# Notes on a minibinder for an archaeal MOSC domain-containing protein

Target, a MOSC domain-containing protein from Archaea: MTETDDLIEGQILLLTAAKASVPPERLPDLVDRAQTLLAPRRERYRREFERAYTDADREMFLVNWGHWDDLGEELELTERETAAVRRAHEEQVRRIGRRQDREGEFETAFEIREPVLIGR

Starting design, a minibinder of 85 residues: SQKEEELKEDLKEYKKELKEIKKRYKGNDVSEQDLKVVKAILIMVEKVIAEHPDVDPELIEEFKKFIEELKKLIKKLEKKFKKNQ

The two are predicted to dock like this:
């Protein structure tokens, strides 16, 4: 099971928590809770959504807008908490894009879809 | 090295973030969340110096200069928000 640091880097979590007014120790826990829900769904995501990135630790799926709201409801998160987790996934993907020279591709994708990272 | 390129990219992104916060400060549109963000950036860049002593000394000096810039802005923001409390 992928650890939180392998899925979303600590610097992304710290900045995201600060911007979202979520305690810095809280956001990693929320990301981990989301992974507990998402990991069993990995095969369903592979069938239903475009997988736009993969590496040794994680896969990234492009889901429809509103998908994180649905996940937030399943996880019983507040809207603020849901937005923080969604943002952490998005910011990590943007960082991947910059390092992979795919920043423009991902920016275009995010105009109409949301990213979901699922650990391997 | 690949690690030095990653650190250079990180510093570039932190500088972009700080530039936007400074712009909001000048426009009297800065918030307490902006202060939290600047403090978070300071923590991360201080960690770079502690964890990567062997990288290019010129890059380390860039990080050190940026740390001083962050500390100056934090002082200004703390003064601003203490007055408003």
């Amino acid at each position: 099971m992928t650890e939180t640091d392998d899925l979303i880097e600590g610097q992304i979590l710290l900045l995201t928590a600060a911007k979202a007014s979520v305690p810095p120790e809280r956001l990693p826990d929320l990301v981990d809770r989301a992974q507990t829900l998402l990991a069993p769904r990995r095969e369903r995501y592979r069938r239903e959504f475009e997988r736009a990135y993969t590496d040794a630790d994680r896969e990234m799926f492009l889901v429809n807008w509103g998908h994180w709201d649905d996940l937030g409801e399943e996880l019983e998160l507040t809207e603020r908490e849901t937005a923080a987790v969604r943002r952490a996934h998005e910011e990590q993907v943007r960082r991947i894009g910059r390092r992979q020279d795919r920043e423009g591709e991902f920016e275009t994708a995010f105009e109409i879809r949301e990213p979901v990272l699922i650990g391997r | 090295s690949q690690k030095e390129e990653e650190l250079k990219e990180d510093l570039k992104e932190y500088k972009k973030e700080l530039k936007e916060i400074k712009k909001r400060y000048k426009g009297n549109d800065v918030s307490e969340q902006d202060l939290k963000v600047v403090k978070a950036i300071l923590i991360m860049v201080e960690k770079v110096i502690a964890e990567h002593p062997d990288v290019d000394p010129e890059l380390i000096e860039e990080f050190k200069k940026f740390i001083e810039e962050l500390k100056k802005l934090i002082k200004k923001l703390e003064k601003k928000f203490k007055k408003n409390q």

Every structure and every binding effect described here is computed rather than measured, and any of them could be wrong.

## Ala40, Glu13 and Ile41, facing leucines and arginines

The first design carries one mutation, Ala40 to Phe, on the binder's second helix. In the starting design, Ala40 is a small side chain resting against the target's Leu14. The mutation is predicted to be deleterious, so the starting design remains the best so far. The model gives no reliable placement for Phe40, so its contacts cannot be read. A likely reason is size: a large aromatic ring may not fit where a single methyl group sat.

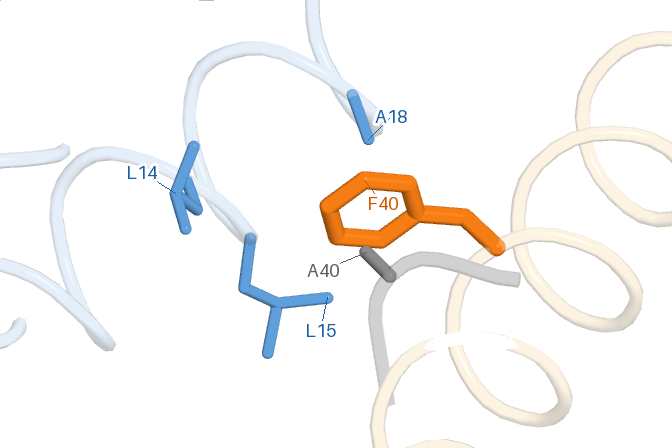
Close-up of Ala40 to Phe with the target's Leu14, Leu15 and Ala18; the old side chain is gray, the new one orange and the target's residues blue. In every panel, a dashed line is a polar contact in that particular model; the text follows the consensus of the predictions, so the two can differ.

The next mutation is Glu13 to Asp, on the binder's first helix. Glu13 lies against the target's Arg98. Asp keeps the negative charge but is one carbon shorter. This design is predicted to bind more weakly than the best so far and is not carried forward. Its pose is again too uncertain to show what Asp13 touches. The shorter side chain may reach Arg98 less well.

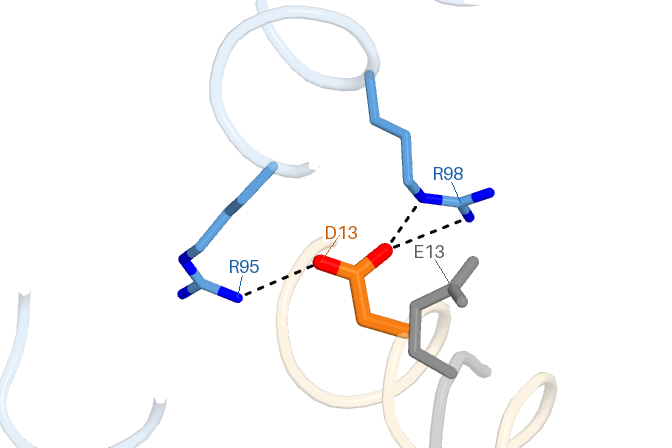
Close-up of Glu13 to Asp with the target's Arg95 and Arg98.

Position 40 returns with Ala40 to Leu, a greasy side chain smaller than Phe but still much larger than the alanine that touches the target's Leu14. The mutation is predicted to be damaging, and the starting design stays in place. Here the pose is readable. Leu40 still meets Leu14, the binder's Glu17 now rests against the target's Lys19, and Gln33 hydrogen-bonds to the backbone of Ala18. In exchange, the binder's Glu6 loses its contact and salt bridge with Arg99, and Ile43 comes away from Leu14. The extra bulk probably shifts how the helices sit.

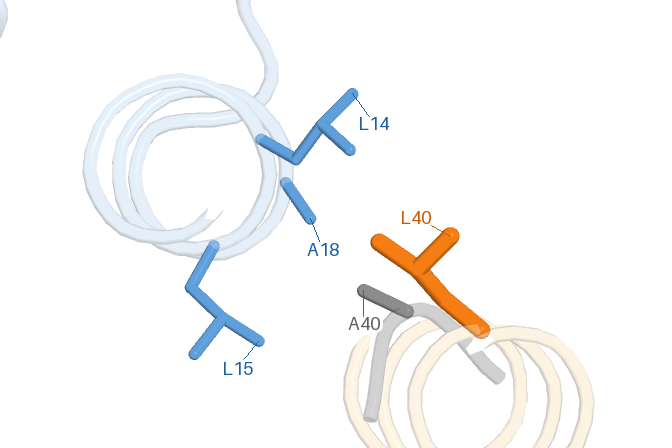
Close-up of Ala40 to Leu with the target's Leu14, Leu15 and Ala18.

One residue along, Ile41 to Phe replaces a side chain that only grazes the target's Leu15. It is predicted to be deleterious, and the best design so far does not change. No dependable pose is available for Phe41. As both residues are hydrophobic, the larger size and flat shape of the ring are the likelier problem.

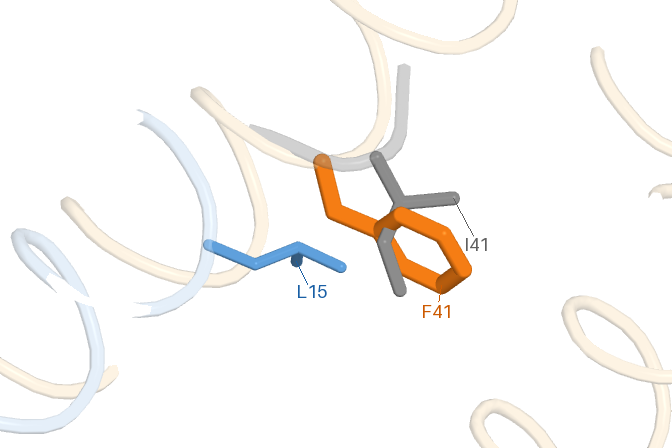
Close-up of Ile41 to Phe with the target's Leu15, the variant laid onto the earlier design's pose.

## The acidic side of helix 1, with Ile43

Glu6 to Trp changes a residue near the start of helix 1. Glu6 both touches the target's Arg99 and forms a salt bridge with it. The swap is predicted to be neutral, and the starting design is kept. Trp6 still lies against Arg99 without the salt bridge, and Gln33 gains a hydrogen bond to the backbone of Ala18. A broad aromatic surface against the arginine may make up for the lost charge pairing.

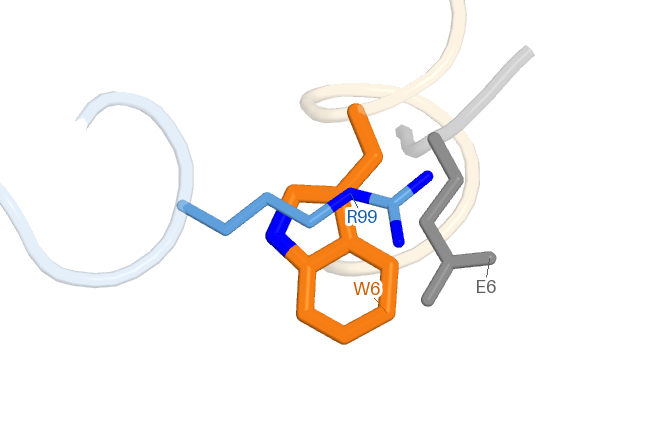
Close-up of Glu6 to Trp with the target's Arg99.

Two mutations come together in the following design: Glu13 to Asp, and Ile43 to Leu on helix 2. Glu13 touches the target's Arg98, while Ile43 rests against Leu14. The pair is predicted to bind more weakly and is dropped. Neither new side chain has a trustworthy placement. Glu13 to Asp is also predicted to be deleterious alone, so this result cannot show what Leu43 contributes.

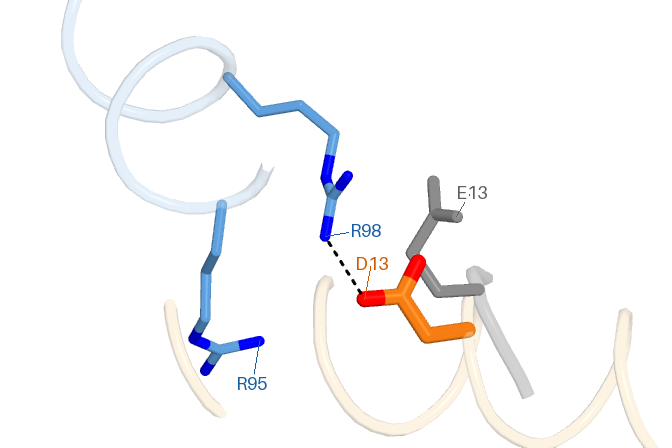
Close-up of Glu13 to Asp, from the design that also carries Ile43 to Leu, with the target's Arg95 and Arg98.

Glu9 to Gly removes a whole side chain from helix 1, though one with no lasting contact to the target. Even so, the mutation is predicted to be damaging, and the starting design still leads. The pose is unclear, and no lost contact accounts for the result. Glycine is flexible and tends to loosen helices, which may be the cost here.

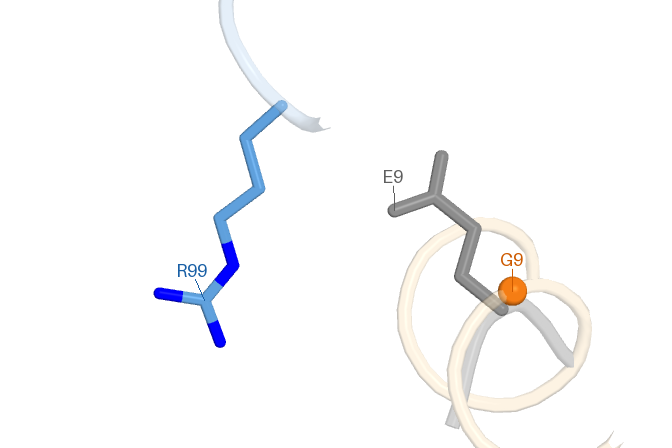
Close-up of Glu9 to Gly with the target's Arg99.

## Tyr14 and the residues around it

Tyr14 to His alters the middle of helix 1, where the tyrosine hydrogen-bonds to the target's Gln11. The design is predicted to bind more weakly than the best so far, which therefore stands. His14 makes no lasting contact with the target. Histidine is polar and aromatic too, but its smaller ring may not reach the same partner.

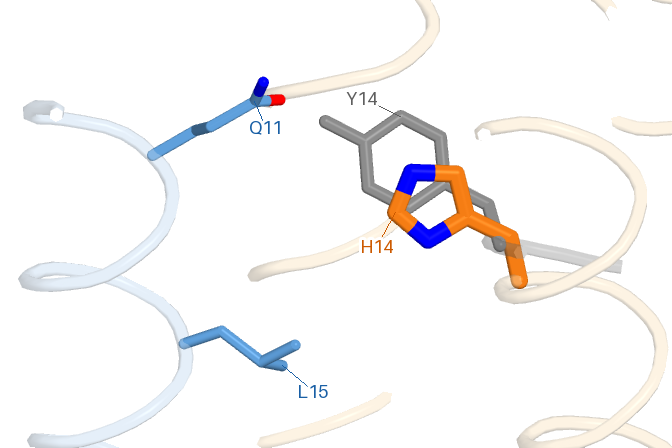
Close-up of Tyr14 to His with the target's Gln11 and Leu15.

Another pair follows: Glu6 to Leu and Glu9 to Asp. Glu6 holds the contact and salt bridge with the target's Arg99; Glu9 has no steady partner. Together they are predicted to be tolerated, with no real change, and the starting design is retained. Leu6 still rests against Arg99, Asp9 remains without a lasting contact, and the binder's Asp10 gains a hydrogen bond to the target's Gln11. That new bond may offset the lost salt bridge, though the two mutations cannot be separated.

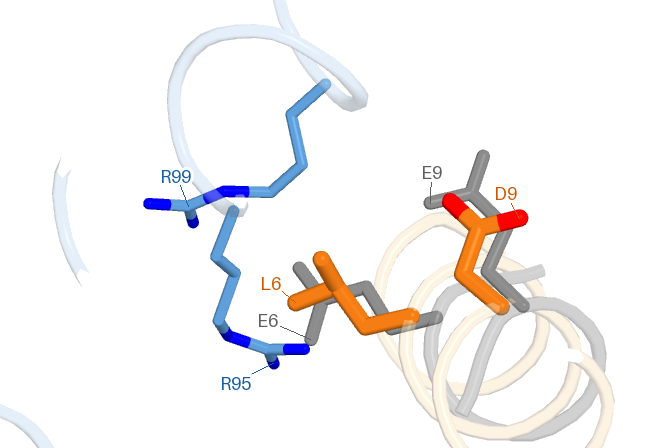
Close-up of Glu6 to Leu and Glu9 to Asp with the target's Arg95 and Arg99.

Glu13 to Asp and Tyr14 to His are now combined. The original residues touch Arg98 and hydrogen-bond to Gln11, respectively. This pair is predicted to be strongly deleterious, and it is set aside. Neither replacement can be placed with confidence. Each mutation is also predicted to be harmful alone, so the large loss may reflect two weakened spots on the same helix.

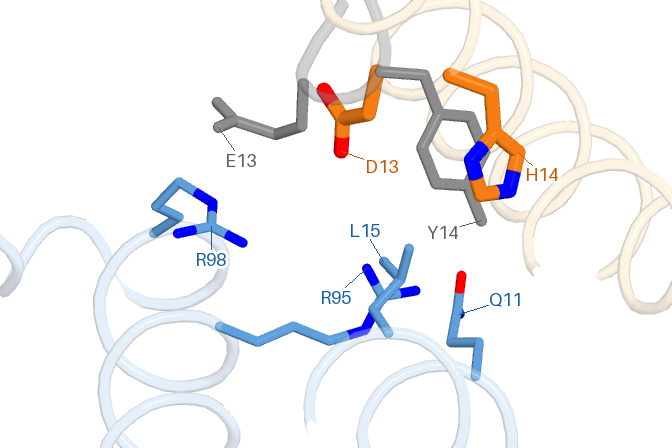
Close-up of Glu13 to Asp and Tyr14 to His with the target's Gln11, Leu15, Arg95 and Arg98.

Tyr14 to Leu tests the same position with a purely greasy side chain, again in place of the tyrosine that bonds to Gln11. It is predicted to be deleterious, leaving the starting design as the best so far. The pose is not dependable. Leucine cannot form a side-chain hydrogen bond and has no aromatic ring, so it probably cannot stand in for tyrosine.

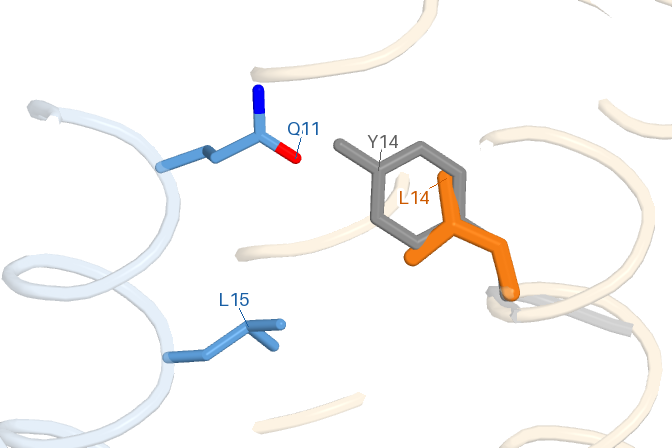
Close-up of Tyr14 to Leu with the target's Gln11 and Leu15, the variant laid onto the earlier design's pose.

## Position 44 and the first turns of helix 1

Met44 to Ile lies on helix 2, where the methionine touches the target's Gln11, Leu14 and Leu15. This mutation is predicted to be highly beneficial, and the design becomes the best so far. Ile44 keeps Gln11 and Leu14 but no longer touches Leu15, so a count of partners does not explain the gain. Isoleucine is stiffer than methionine and may give up less freedom when it is held in place.

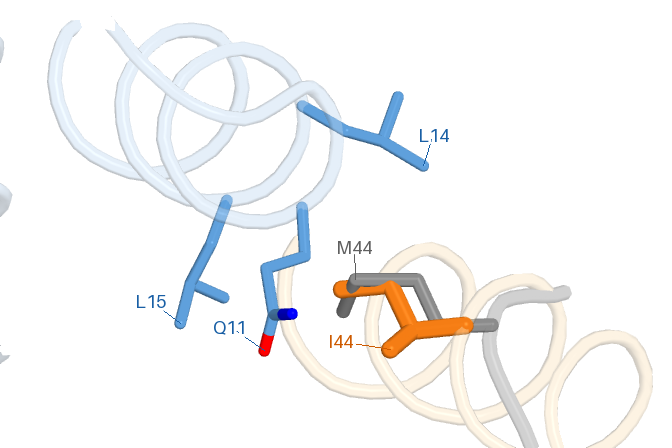
Close-up of Met44 to Ile with the target's Gln11, Leu14 and Leu15.

With Ile44 in place, Glu9 to Tyr replaces a side chain that only brushes the target's Arg98. The new design is predicted to bind more tightly, and it takes over as the best so far. Tyr9 lies firmly against Arg98, while the binder's Glu13 loses its own contact there. The binder's Lys3 also comes close to the target's Arg95, an unfavorable pairing of like charges. The large aromatic side chain probably covers Arg98 better than Glu9 did.

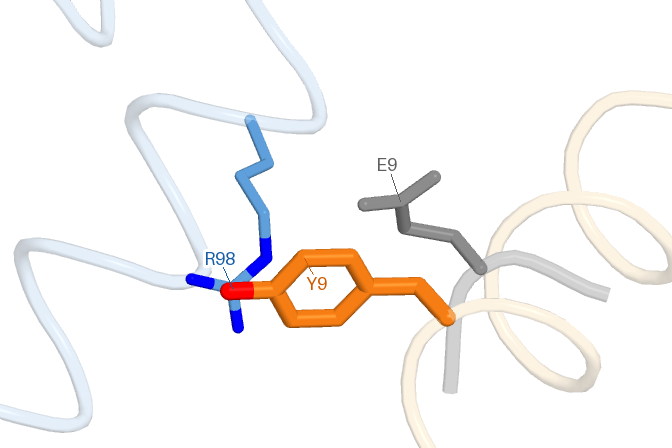
Close-up of Glu9 to Tyr with the target's Arg98.

Gln2 to Glu sits near the very start of helix 1, where the glutamine makes only a light contact with the target's Arg99. Predicted to be neutral, it is not carried forward, and the design with Tyr9 and Ile44 stays. Glu2 makes no steady contact with the target. The added negative charge might be expected to suit an arginine, but it seems too loosely placed to matter.

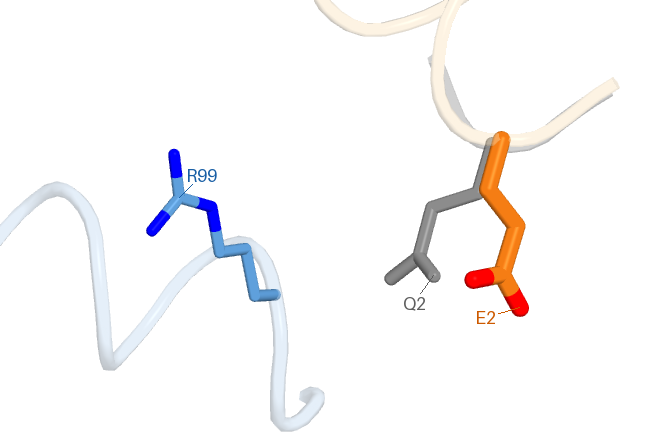
Close-up of Gln2 to Glu with the target's Arg99.

## Around Lys19, Leu14 and Ala18

The next design joins Glu17 to Asp, on helix 1, with Gln33 to Arg, on helix 2. Glu17 forms a salt bridge with the target's Lys19. Gln33 rests against that same lysine and hydrogen-bonds to its backbone. The pair is predicted to be advantageous and becomes the best design so far. Asp17 keeps the salt bridge, whereas Arg33 only skims Ala18, Lys19 and Ser21. Tyr14 now lies against the target's Leu15. That added contact may help, but the gain cannot be assigned to either mutation.

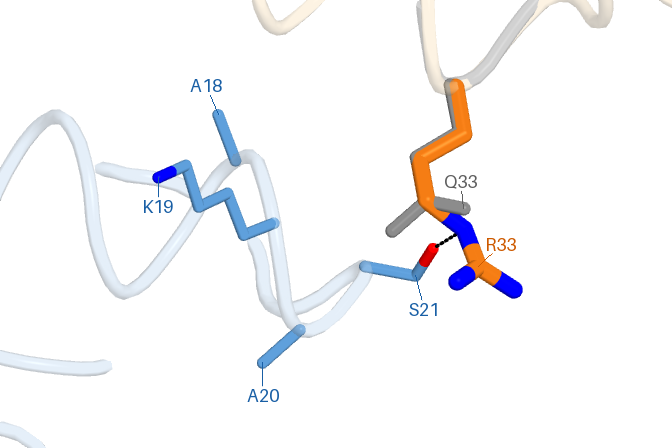
Close-up of Gln33 to Arg with the target's Ala18, Lys19, Ala20 and Ser21.

Ala40 to Leu is made once more, now in the improved design, where Ala40 still touches the target's Leu14. It is predicted to be severely damaging, and the best design so far is unchanged. Leu40 reaches both Leu14 and Leu15, and Tyr14 regains its hydrogen bond to Gln11. Lys3 also moves away from Arg95. Yet Ile43 and Ile44 both lose Leu14, which suggests that the bulkier residue pushes its neighbors off the surface.

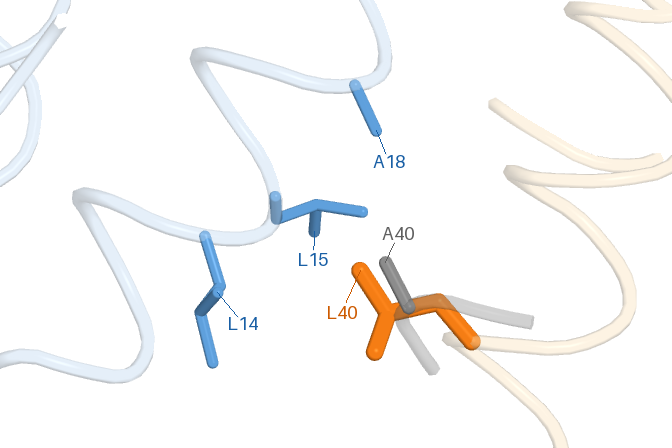
Close-up of Ala40 to Leu, made in the improved design, with the target's Leu14, Leu15 and Ala18.

Val37 to Leu enlarges a helix 2 residue that lies against the target's Ala18 and Lys19. It is predicted to bind more weakly and is not kept. Leu37 touches the same two residues, but the binder's Ile41 loses its contact with Leu15. The slightly larger side chain may disturb the packing nearby.

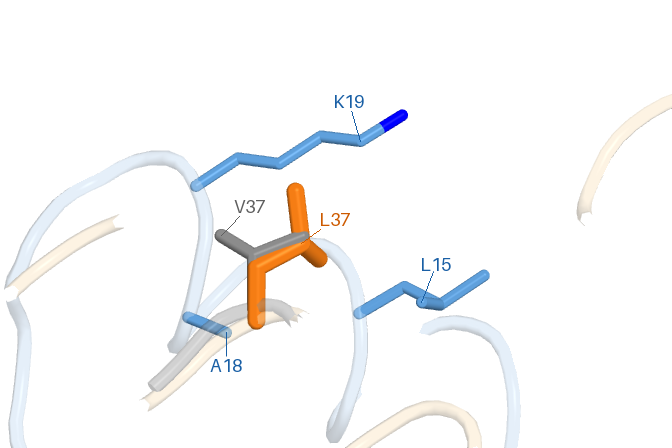
Close-up of Val37 to Leu with the target's Leu15, Ala18 and Lys19.

## The final complex

The best design overall carries Glu9 to Tyr, Glu17 to Asp, Gln33 to Arg and Met44 to Ile, and is predicted to bind far more tightly than the starting design.

Final design: SQKEEELKYDLKEYKKDLKEIKKRYKGNDVSERDLKVVKAILIIVEKVIAEHPDVDPELIEEFKKFIEELKKLIKKLEKKFKKNQ

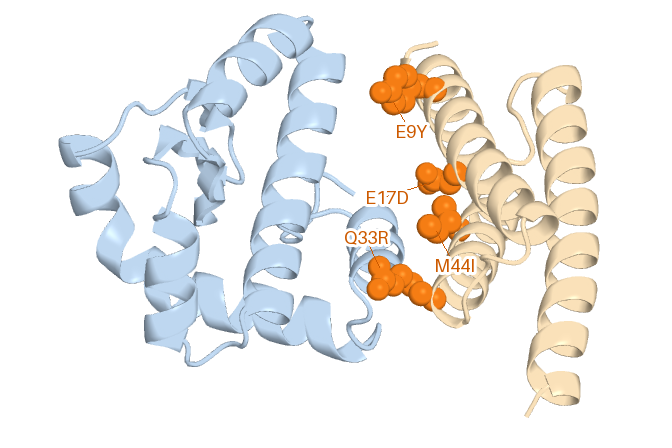
The whole final complex, with the target pale blue, the binder pale orange, and the side chains that differ from the start shown as orange spheres.

## What this target wants from a binder

The predictions favor a compact, greasy helix 2 against the target's Leu14, Leu15 and Ala18. Position 40 should stay small: Phe and Leu are both predicted to be harmful there. Val37 and Ile41 are better left alone than enlarged, and isoleucine is the favored residue at 44. Ile43 touches Leu14 in the final model, but its one replacement was never tested alone.

Helix 1 faces a basic patch of Arg95, Arg98 and Arg99. Asp10 pairs with Arg95 in the final model, and Glu6 with both Arg95 and Arg99, yet position 6 also appears to tolerate Trp, and perhaps Leu. At position 9, an aromatic tyrosine against Arg98 is favored and glycine is not. Glu13 is best not shortened to Asp, at least in the starting design, the only setting where that was tried.

Tyr14 is favored over His and Leu, and it meets Gln11 or Leu15 depending on the design. Near Lys19, an acidic residue at 17 keeps a salt bridge, but whether Asp17 or Arg33 brings the predicted gain remains open. Above all, the predictions warn against added bulk in the middle of helix 2, where a new contact can cost several old ones.